The starting design is an antibody Fv set against a PEP-utilising enzyme mobile domain-containing protein from Mycobacteriales, possibly just one domain of it. All structures and binding outcomes here come from computation, with no laboratory measurement behind them.

Target sequence: MTETWTPAGTGAFVSGTEPVEGTVVEIKTTEDVLPLFDDCPSDLIVLLHTSGGTILSPLFSDIKGVISTVGGKGSHVAILSREFGIPCVMGAELSDEALNGRHVRIETDGSVRVAG

Starting design: VH: QVQLVQSGAEVKKPGSSVKVSCKASGGTLSHYWVSWVRQAPGQGLEWMGGIFAIFGYANYAQKFQGRVTITADESTSTAYMELSSLRSEDTAVYYCARNEISEDFDLEGMDVWGQGTLVTVSS VL: AIRMTQSPSSVSASVGDRVTITCRASQGVYKFLAWYQQKPGRAPKLLISTASNLESGVPSRFSGGGSGRGFTLTISSLQLEDFATYYCQQYLLFPFTFGQGTKVEIK

Predicted starting complex, target first:
Amino acid sequence: MTETWTPAGTGAFVSGTEPVEGTVVEIKTTEDVLPLFDDCPSDLIVLLHTSGGTILSPLFSDIKGVISTVGGKGSHVAILSREFGIPCVMGAELSDEALNGRHVRIETDGSVRVAG
Amino acid sequence: QVQLVQSGAEVKKPGSSVKVSCKASGGTLSHYWVSWVRQAPGQGLEWMGGIFAIFGYANYAQKFQGRVTITADESTSTAYMELSSLRSEDTAVYYCARNEISEDFDLEGMDVWGQGTLVTVSS
Amino acid sequence: AIRMTQSPSSVSASVGDRVTITCRASQGVYKFLAWYQQKPGRAPKLLISTASNLESGVPSRFSGGGSGRGFTLTISSLQLEDFATYYCQQYLLFPFTFGQGTKVEIK
């Protein structure tokens, strides 16, 4: 990976105690979850545009981080992230860059950065 | 309208197993969570576990972990619950139910229920 | 597991009465709470989800309230068909759990 990080967005850091890096998989529909049951990246960061957590429940032990463009501390996915000790950013305002498949870093101040 | 149709009543001996089926009629179980809930005579409702049929992923209440297996066959729109090492206190009506899904893709209440299957465990 | 405790265990009431049933959770469940009605020999019927959201076809005399740990189900004017057992259920976290039930009986 490159040594350069570009700002990709910011939101509310509602779960976790340390920064995390990983590969983003963007979940736009329920069908986007299916491939992860067969081939889950070891450094999975999930990018959501909803705040419900149930669809991700089977994967929570494998998820390294969560980014959602909506919701907040009281959202279901945020609650589940806290239960599993997973860094989670809610209500993220993301740059125009496509993040799916990209390597990102979630900081404890709620910023999200993408590698070069 | 989706209906859940369960297999018929069973009488079992202690130590045996029972497998109850739950077939969706007028619809499918794909992309839904199916819960299993039991109710002993004169008692309340007890959630046993459930499954996402399309994923094959099941979650079980700890009380039943190791004795219950929940599976689904998406091709026949049928879910199954198997309870092993039966004891007299397992005598109950066993229900399957489909959980409602919110617009935010979250599970909510159980909006469609099967008719129930009485399982009687006696020597 | 999150324990759900209902009160009262039973209530005797007359047609037209206002009935309130309470449900308390052992920890916060936010608004992830449902209410069911069950008549003898029948499967439960979902009345309310998200603590207060009335399911389609459920009469407006039923209402739900509360959030966090304390919840209520209210029947504003009891009808003959409302004599049944009522259960709350949390769905915040697996395992999902039910209250022990409240039986509403004719006085």

Binder residues are marked HC (heavy chain) or LC (light chain) and numbered sequentially along each chain. Unmarked residues belong to the target.

In CDR-H2, HC F52, F55 and Y57 rest on a hydrophobic surface made of V33, L34, F37, I55 and P58. CDR-H3 runs along the stretch from T50 to T54, where HC D104 and D106 form hydrogen bonds. The light chain meets the helix carrying H76 and I79. Each mutant is compared with the baseline, the best design so far.

HC Y57 lies against P58, so what happens when HC Y57F removes its hydroxyl? The mutant ranks higher and becomes the baseline. The ring keeps P58 and now touches S57 too. The hydroxyl had no hydrogen bond to the target, and a wholly nonpolar ring probably suits this spot better.

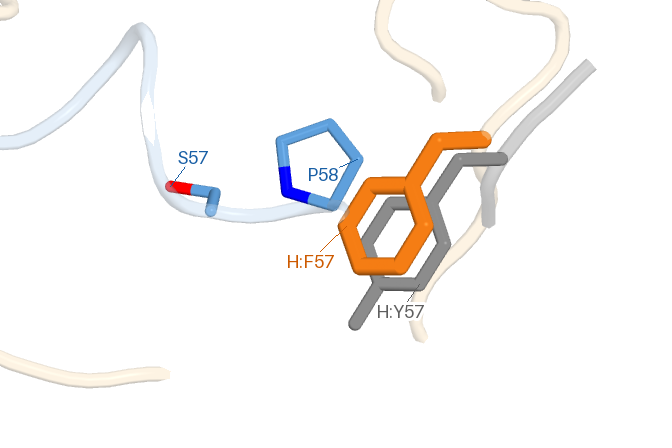
HC Y57F beside S57 and P58, with the old side chain gray, the new one orange and target residues blue. Each close-up shows one of several predicted models, with close polar atoms joined by dashes; the description keeps to bonds found in a majority of the models.

Can HC F55N put a small amide in place of the ring that covers V33, L34, F37 and P58? By the model, this mutant is less likely to bind. The asparagine reaches only L34, and HC L107 loses its backbone hydrogen bond to T54. A polar group seems a poor match for this greasy patch.

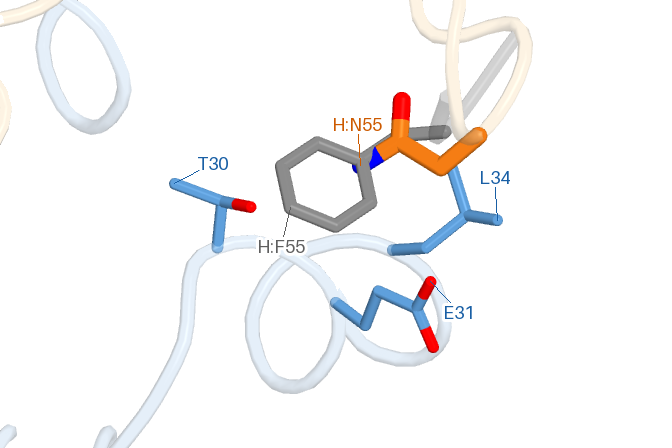
HC F55N near T30, E31 and L34, with the old binder overlaid on the new pose.

What if the same ring gives way to isoleucine in HC F55I, while LC L93M replaces a leucine that touches L80 and E83? The rank is about the same, so the baseline stays. The isoleucine contacts only L34, and the methionine only L80. Both remain hydrophobic, which may be why the lost contacts cost so little.

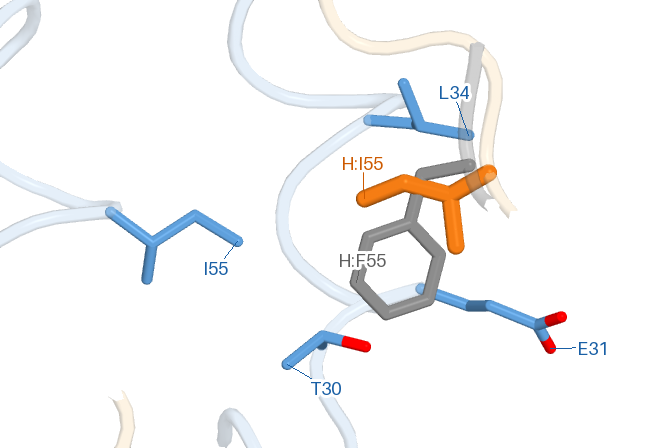
HC F55I near T30, E31, L34 and I55, with the old binder overlaid on the new pose.

HC H31 hydrogen-bonds to T30 and E31, and HC I101 just grazes T54. How do two tyrosines, HC H31Y/I101Y, fare there? They make a poorer predicted binder. HC Y31 bonds to E31 alone, and HC Y101 only brushes T30 and I55. HC F105 and L107 lose backbone bonds to T54, suggesting that added bulk unsettles CDR-H3, though either mutation could be responsible.

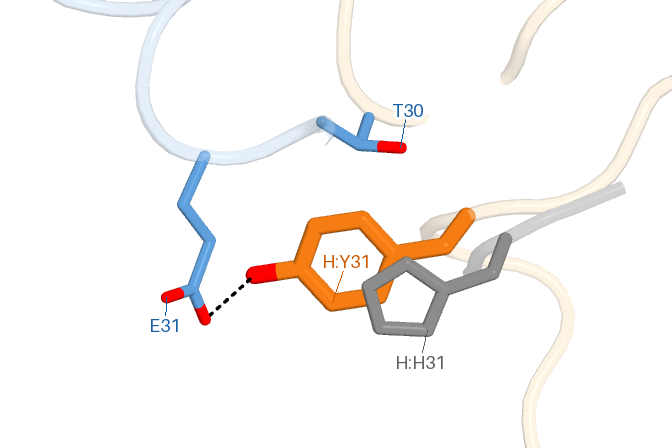
HC H31Y with T30 and E31.

In the baseline, HC F52 lightly touches T54 and I55, while HC F57 sits on S57 and P58. Where does HC F52H/F57S leave the design? It ranks lower. The histidine skims I55, the serine contacts F37 instead, and HC D104 loses part of its hold on S51. Making two nonpolar rings polar probably weakens the hydrophobic cover, but their effects cannot be separated.

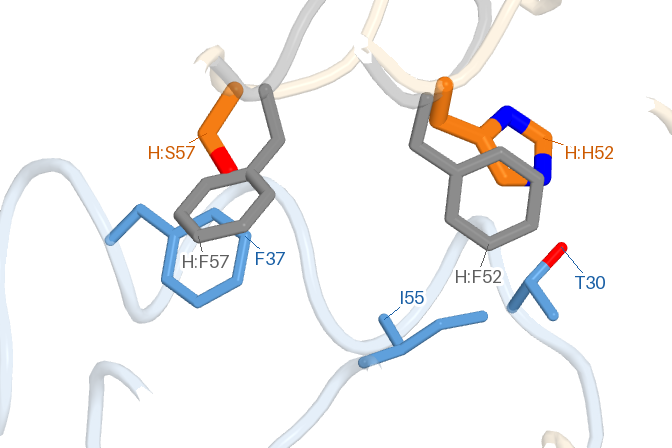
HC F52H/F57S near T30, F37 and I55, with the old binder overlaid on the new pose.

What comes of pairing HC D104S, at an aspartate bonded to S51 and G52, with LC Y91S, at a tyrosine with no lasting target contact? The model finds the pair less likely to bind. HC S104 touches T50 and makes a backbone bond with G53, while LC S91 makes one with T54. Losing the aspartate's bonds to S51 is a plausible cause, though it is not tested alone.

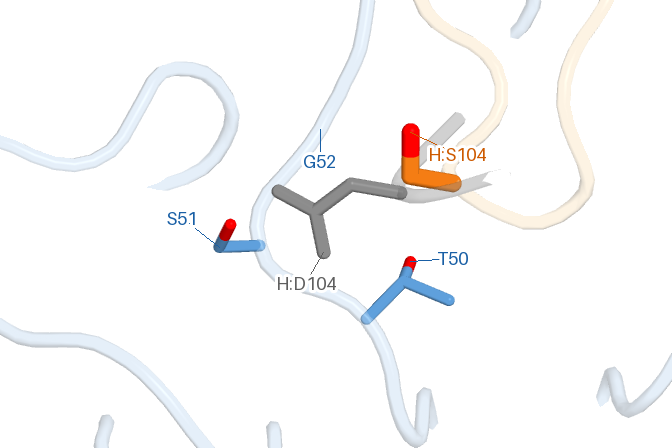
HC D104S with T50, S51 and G52.

How does HC F55I do by itself, replacing the ring on V33, L34, F37 and P58? It ranks about level with the baseline, which is retained. The isoleucine contacts L34 and F37. Nonpolar character appears to matter more here than aromaticity.

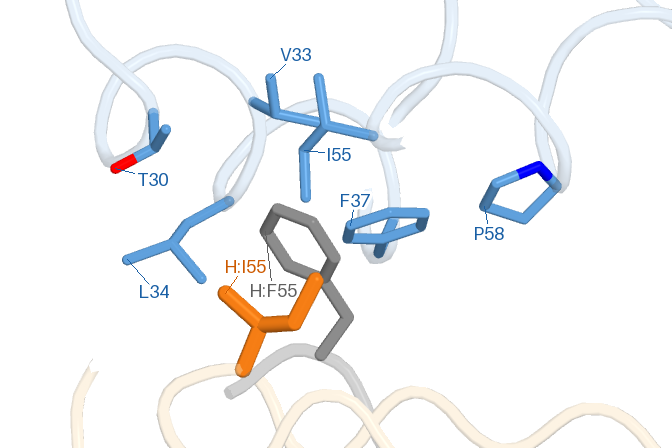
HC F55I among T30, V33, L34, F37, I55 and P58.

LC F32 leans on H76. What follows when LC F32T shrinks it? The mutant is a poorer predicted binder. Threonine still touches H76, and the bonds to T54 shift from HC L107 to HC D106. A broad ring probably covers the histidine better than a short side chain can.

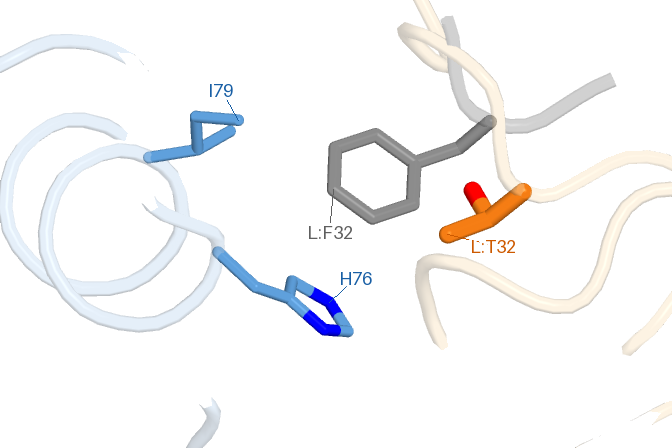
LC F32T with H76 and I79.

HC L107 meets T54 with both its side chain and a backbone hydrogen bond. Will serine serve, in HC L107S? This mutant ranks lower. Both contacts survive, so they do not explain the drop. The leucine's bulk may help support the loop.

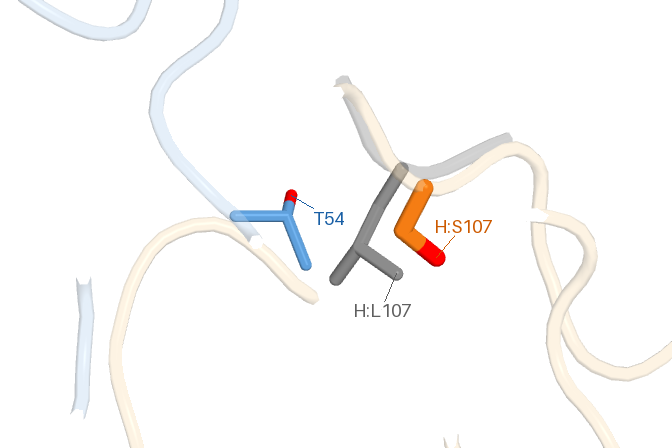
HC L107S beside T54.

And what does a charge do, when HC F55D replaces the ring over V33, L34, F37 and P58? The design is less likely to bind, by the model. The aspartate leaves the patch and hydrogen-bonds to T30 and the backbone of E31, while HC F105 loses its contacts with T54 and I55. As with asparagine, a polar group seems unable to replace hydrophobic packing.

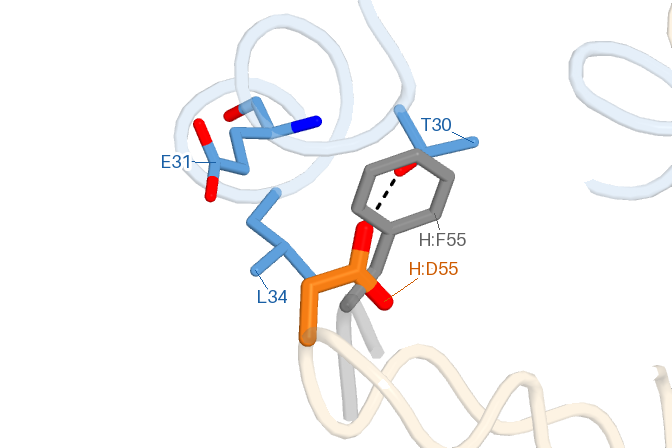
HC F55D near T30, E31 and L34, with the old binder overlaid on the new pose.

HC D106 rests on G52 and H76 and hydrogen-bonds to the latter. Does the extra carbon of HC D106E matter? The rank hardly moves, and the baseline stands. Glutamate keeps G52 but loses H76, so that bond looks dispensable, at least while the charge is kept.

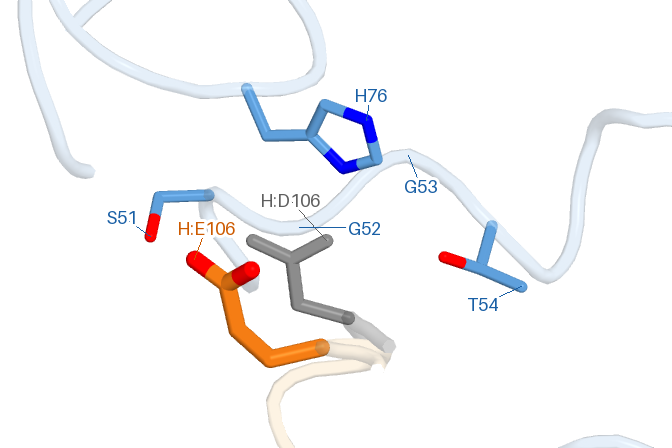
HC D106E with S51, G52, G53, T54 and H76.

HC I54 only grazes E31 and L34. What changes with its isomer, in HC I54L? The mutant is about as good a predicted binder and is not carried forward. Leucine settles onto L34, but this peripheral site seems to accept either shape.

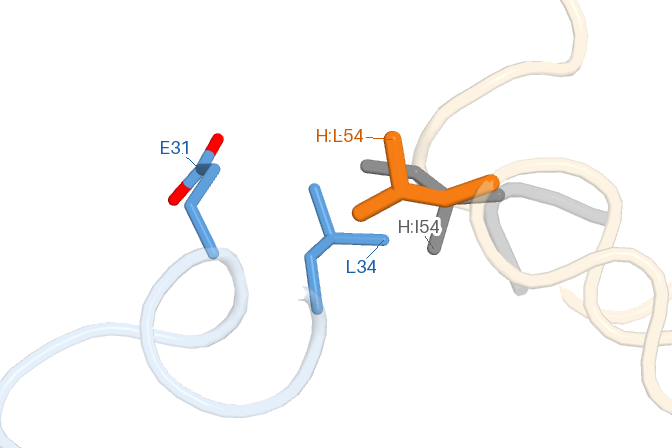
HC I54L beside E31 and L34.

What if HC D104H replaces the aspartate bonded to S51 and G52, while LC L92Q replaces a leucine that touches I79 and bonds to H76 through its backbone? The mutant ranks far lower. The model cannot place it reliably, so its contacts are unknown. Losing a polar anchor and a hydrophobic contact together may be too much.

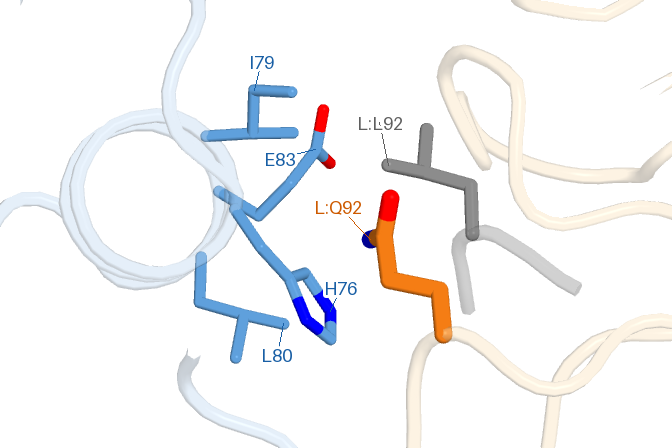
LC L92Q with H76, I79, L80 and E83.

LC L92 sits on I79, and its neighbor LC L93 on L80 and E83. How does LC L92V/L93F, one smaller and one larger, compare? It is a far poorer predicted binder, with no trustworthy pose to inspect. Both residues stay hydrophobic, so shape may be the problem, at either position or both.

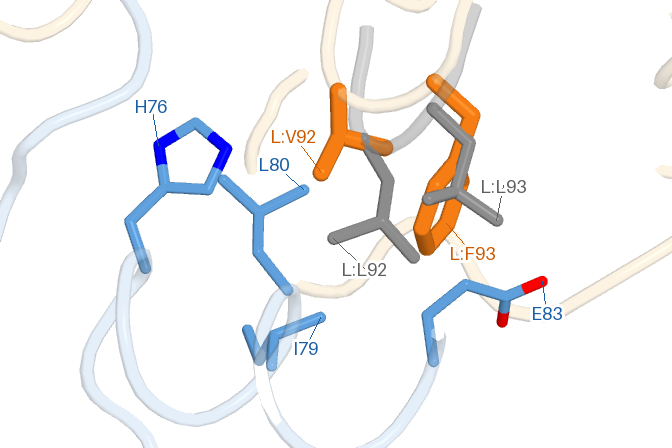
LC L92V/L93F with H76, I79, L80 and E83.

What about trimming only the leucine on L80 and E83, with LC L93A? This ranks lower. Alanine just brushes S57 and L80, although LC L92 picks up packing with H76 and L80. Since methionine was tolerated alongside HC F55I, the position probably needs a side chain long enough to reach the helix.

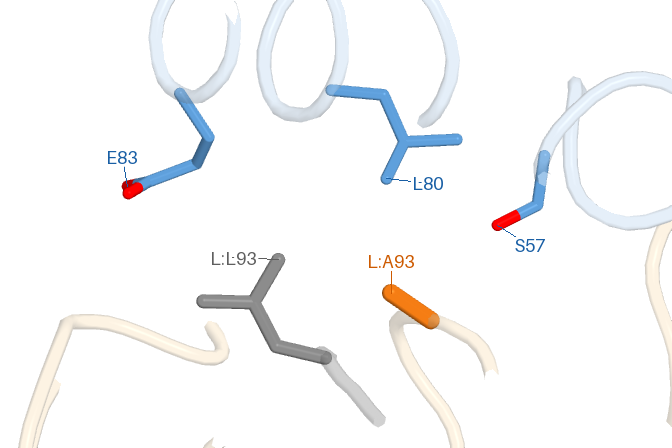
LC L93A with S57, L80 and E83.

HC E103 makes only glancing contact with T50, and LC Y91 has no steady target partner. What do HC E103D and LC Y91N do together? By the model, the mutant is more likely to bind, and it becomes the baseline. Neither new residue adds a contact. HC F105 gains a backbone bond with I55 and HC D106 bonds to T54, while HC L107 loses its own bond there. CDR-H3 may be seated better, but the same shifts appear with LC F32T, so they do not fully explain the gain, and neither mutation can take sole credit.

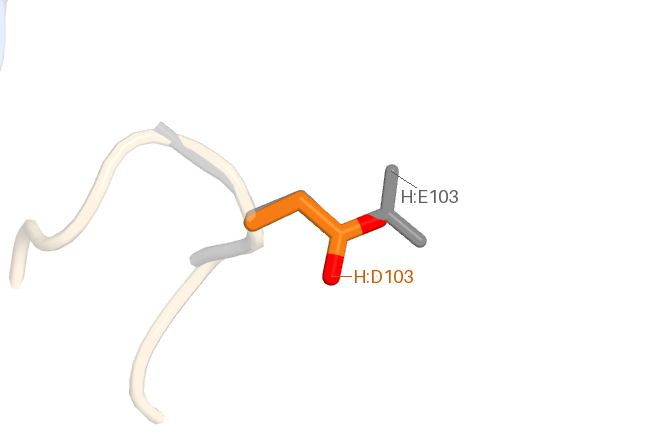
HC E103D, with no target residue near enough to draw.

HC W33 also has no steady contact with the target. Does a smaller ring, HC W33F, make a difference? The mutant ranks far higher and becomes the baseline. The phenylalanine makes no steady contact either, but HC F105 now reaches I27 and L48, and HC I54 packs against E31, while HC F57 lets go of S57. The smaller ring probably gives neighboring loops room to settle against the target.

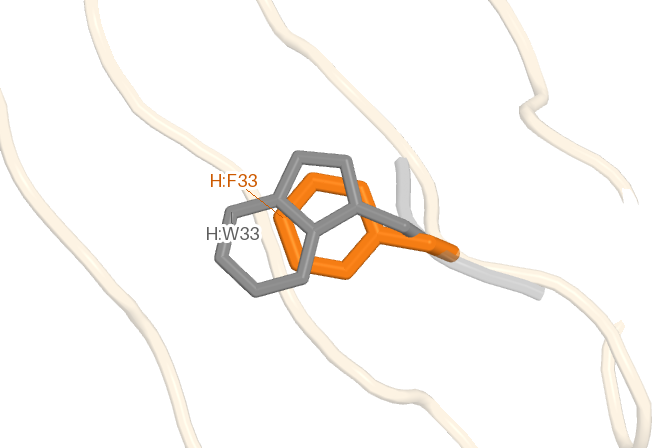
HC W33F, with no target residue near enough to draw.

The best design overall carries HC W33F/Y57F/E103D and LC Y91N. It ranks far higher than the start, and its interface is predicted with confidence.

Final design: VH: QVQLVQSGAEVKKPGSSVKVSCKASGGTLSHYFVSWVRQAPGQGLEWMGGIFAIFGFANYAQKFQGRVTITADESTSTAYMELSSLRSEDTAVYYCARNEISDDFDLEGMDVWGQGTLVTVSS VL: AIRMTQSPSSVSASVGDRVTITCRASQGVYKFLAWYQQKPGRAPKLLISTASNLESGVPSRFSGGGSGRGFTLTISSLQLEDFATYYCQQNLLFPFTFGQGTKVEIK

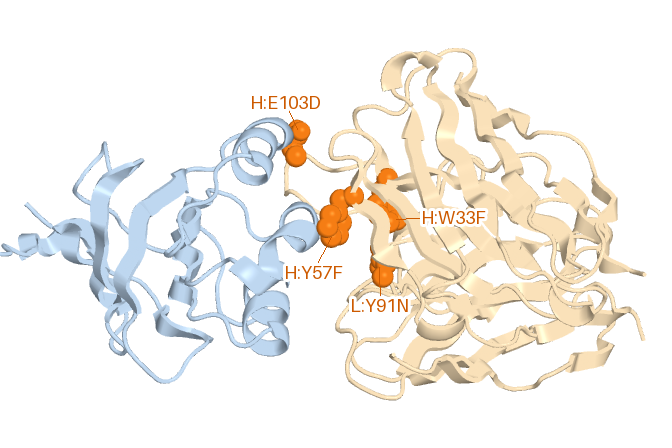
The final complex, with the target pale blue, the binder pale orange and side chains that differ from the start as orange spheres.

For this target, the predictions favor nonpolar cover over V33, L34, F37, I55 and P58: phenylalanine at HC 52 and 57, and phenylalanine or isoleucine at HC 55. Along S51 to T54 they favor hydrogen bonding, with aspartate at HC 104 and an acidic residue at HC 106. Between those two, HC F105 packs against I27, L48 and I55, and HC 107 prefers leucine to serine. The helix from H76 to E83 suits a ring at LC 32 and leucine-sized side chains at LC 92 and 93.

The predictions disfavor polar residues on the hydrophobic patch and small ones at LC 32 or 93, and both pairs that alter LC L92 fare especially badly. They also reward attention to residues that do not touch the target, since the one large gain comes from a smaller ring at HC 33.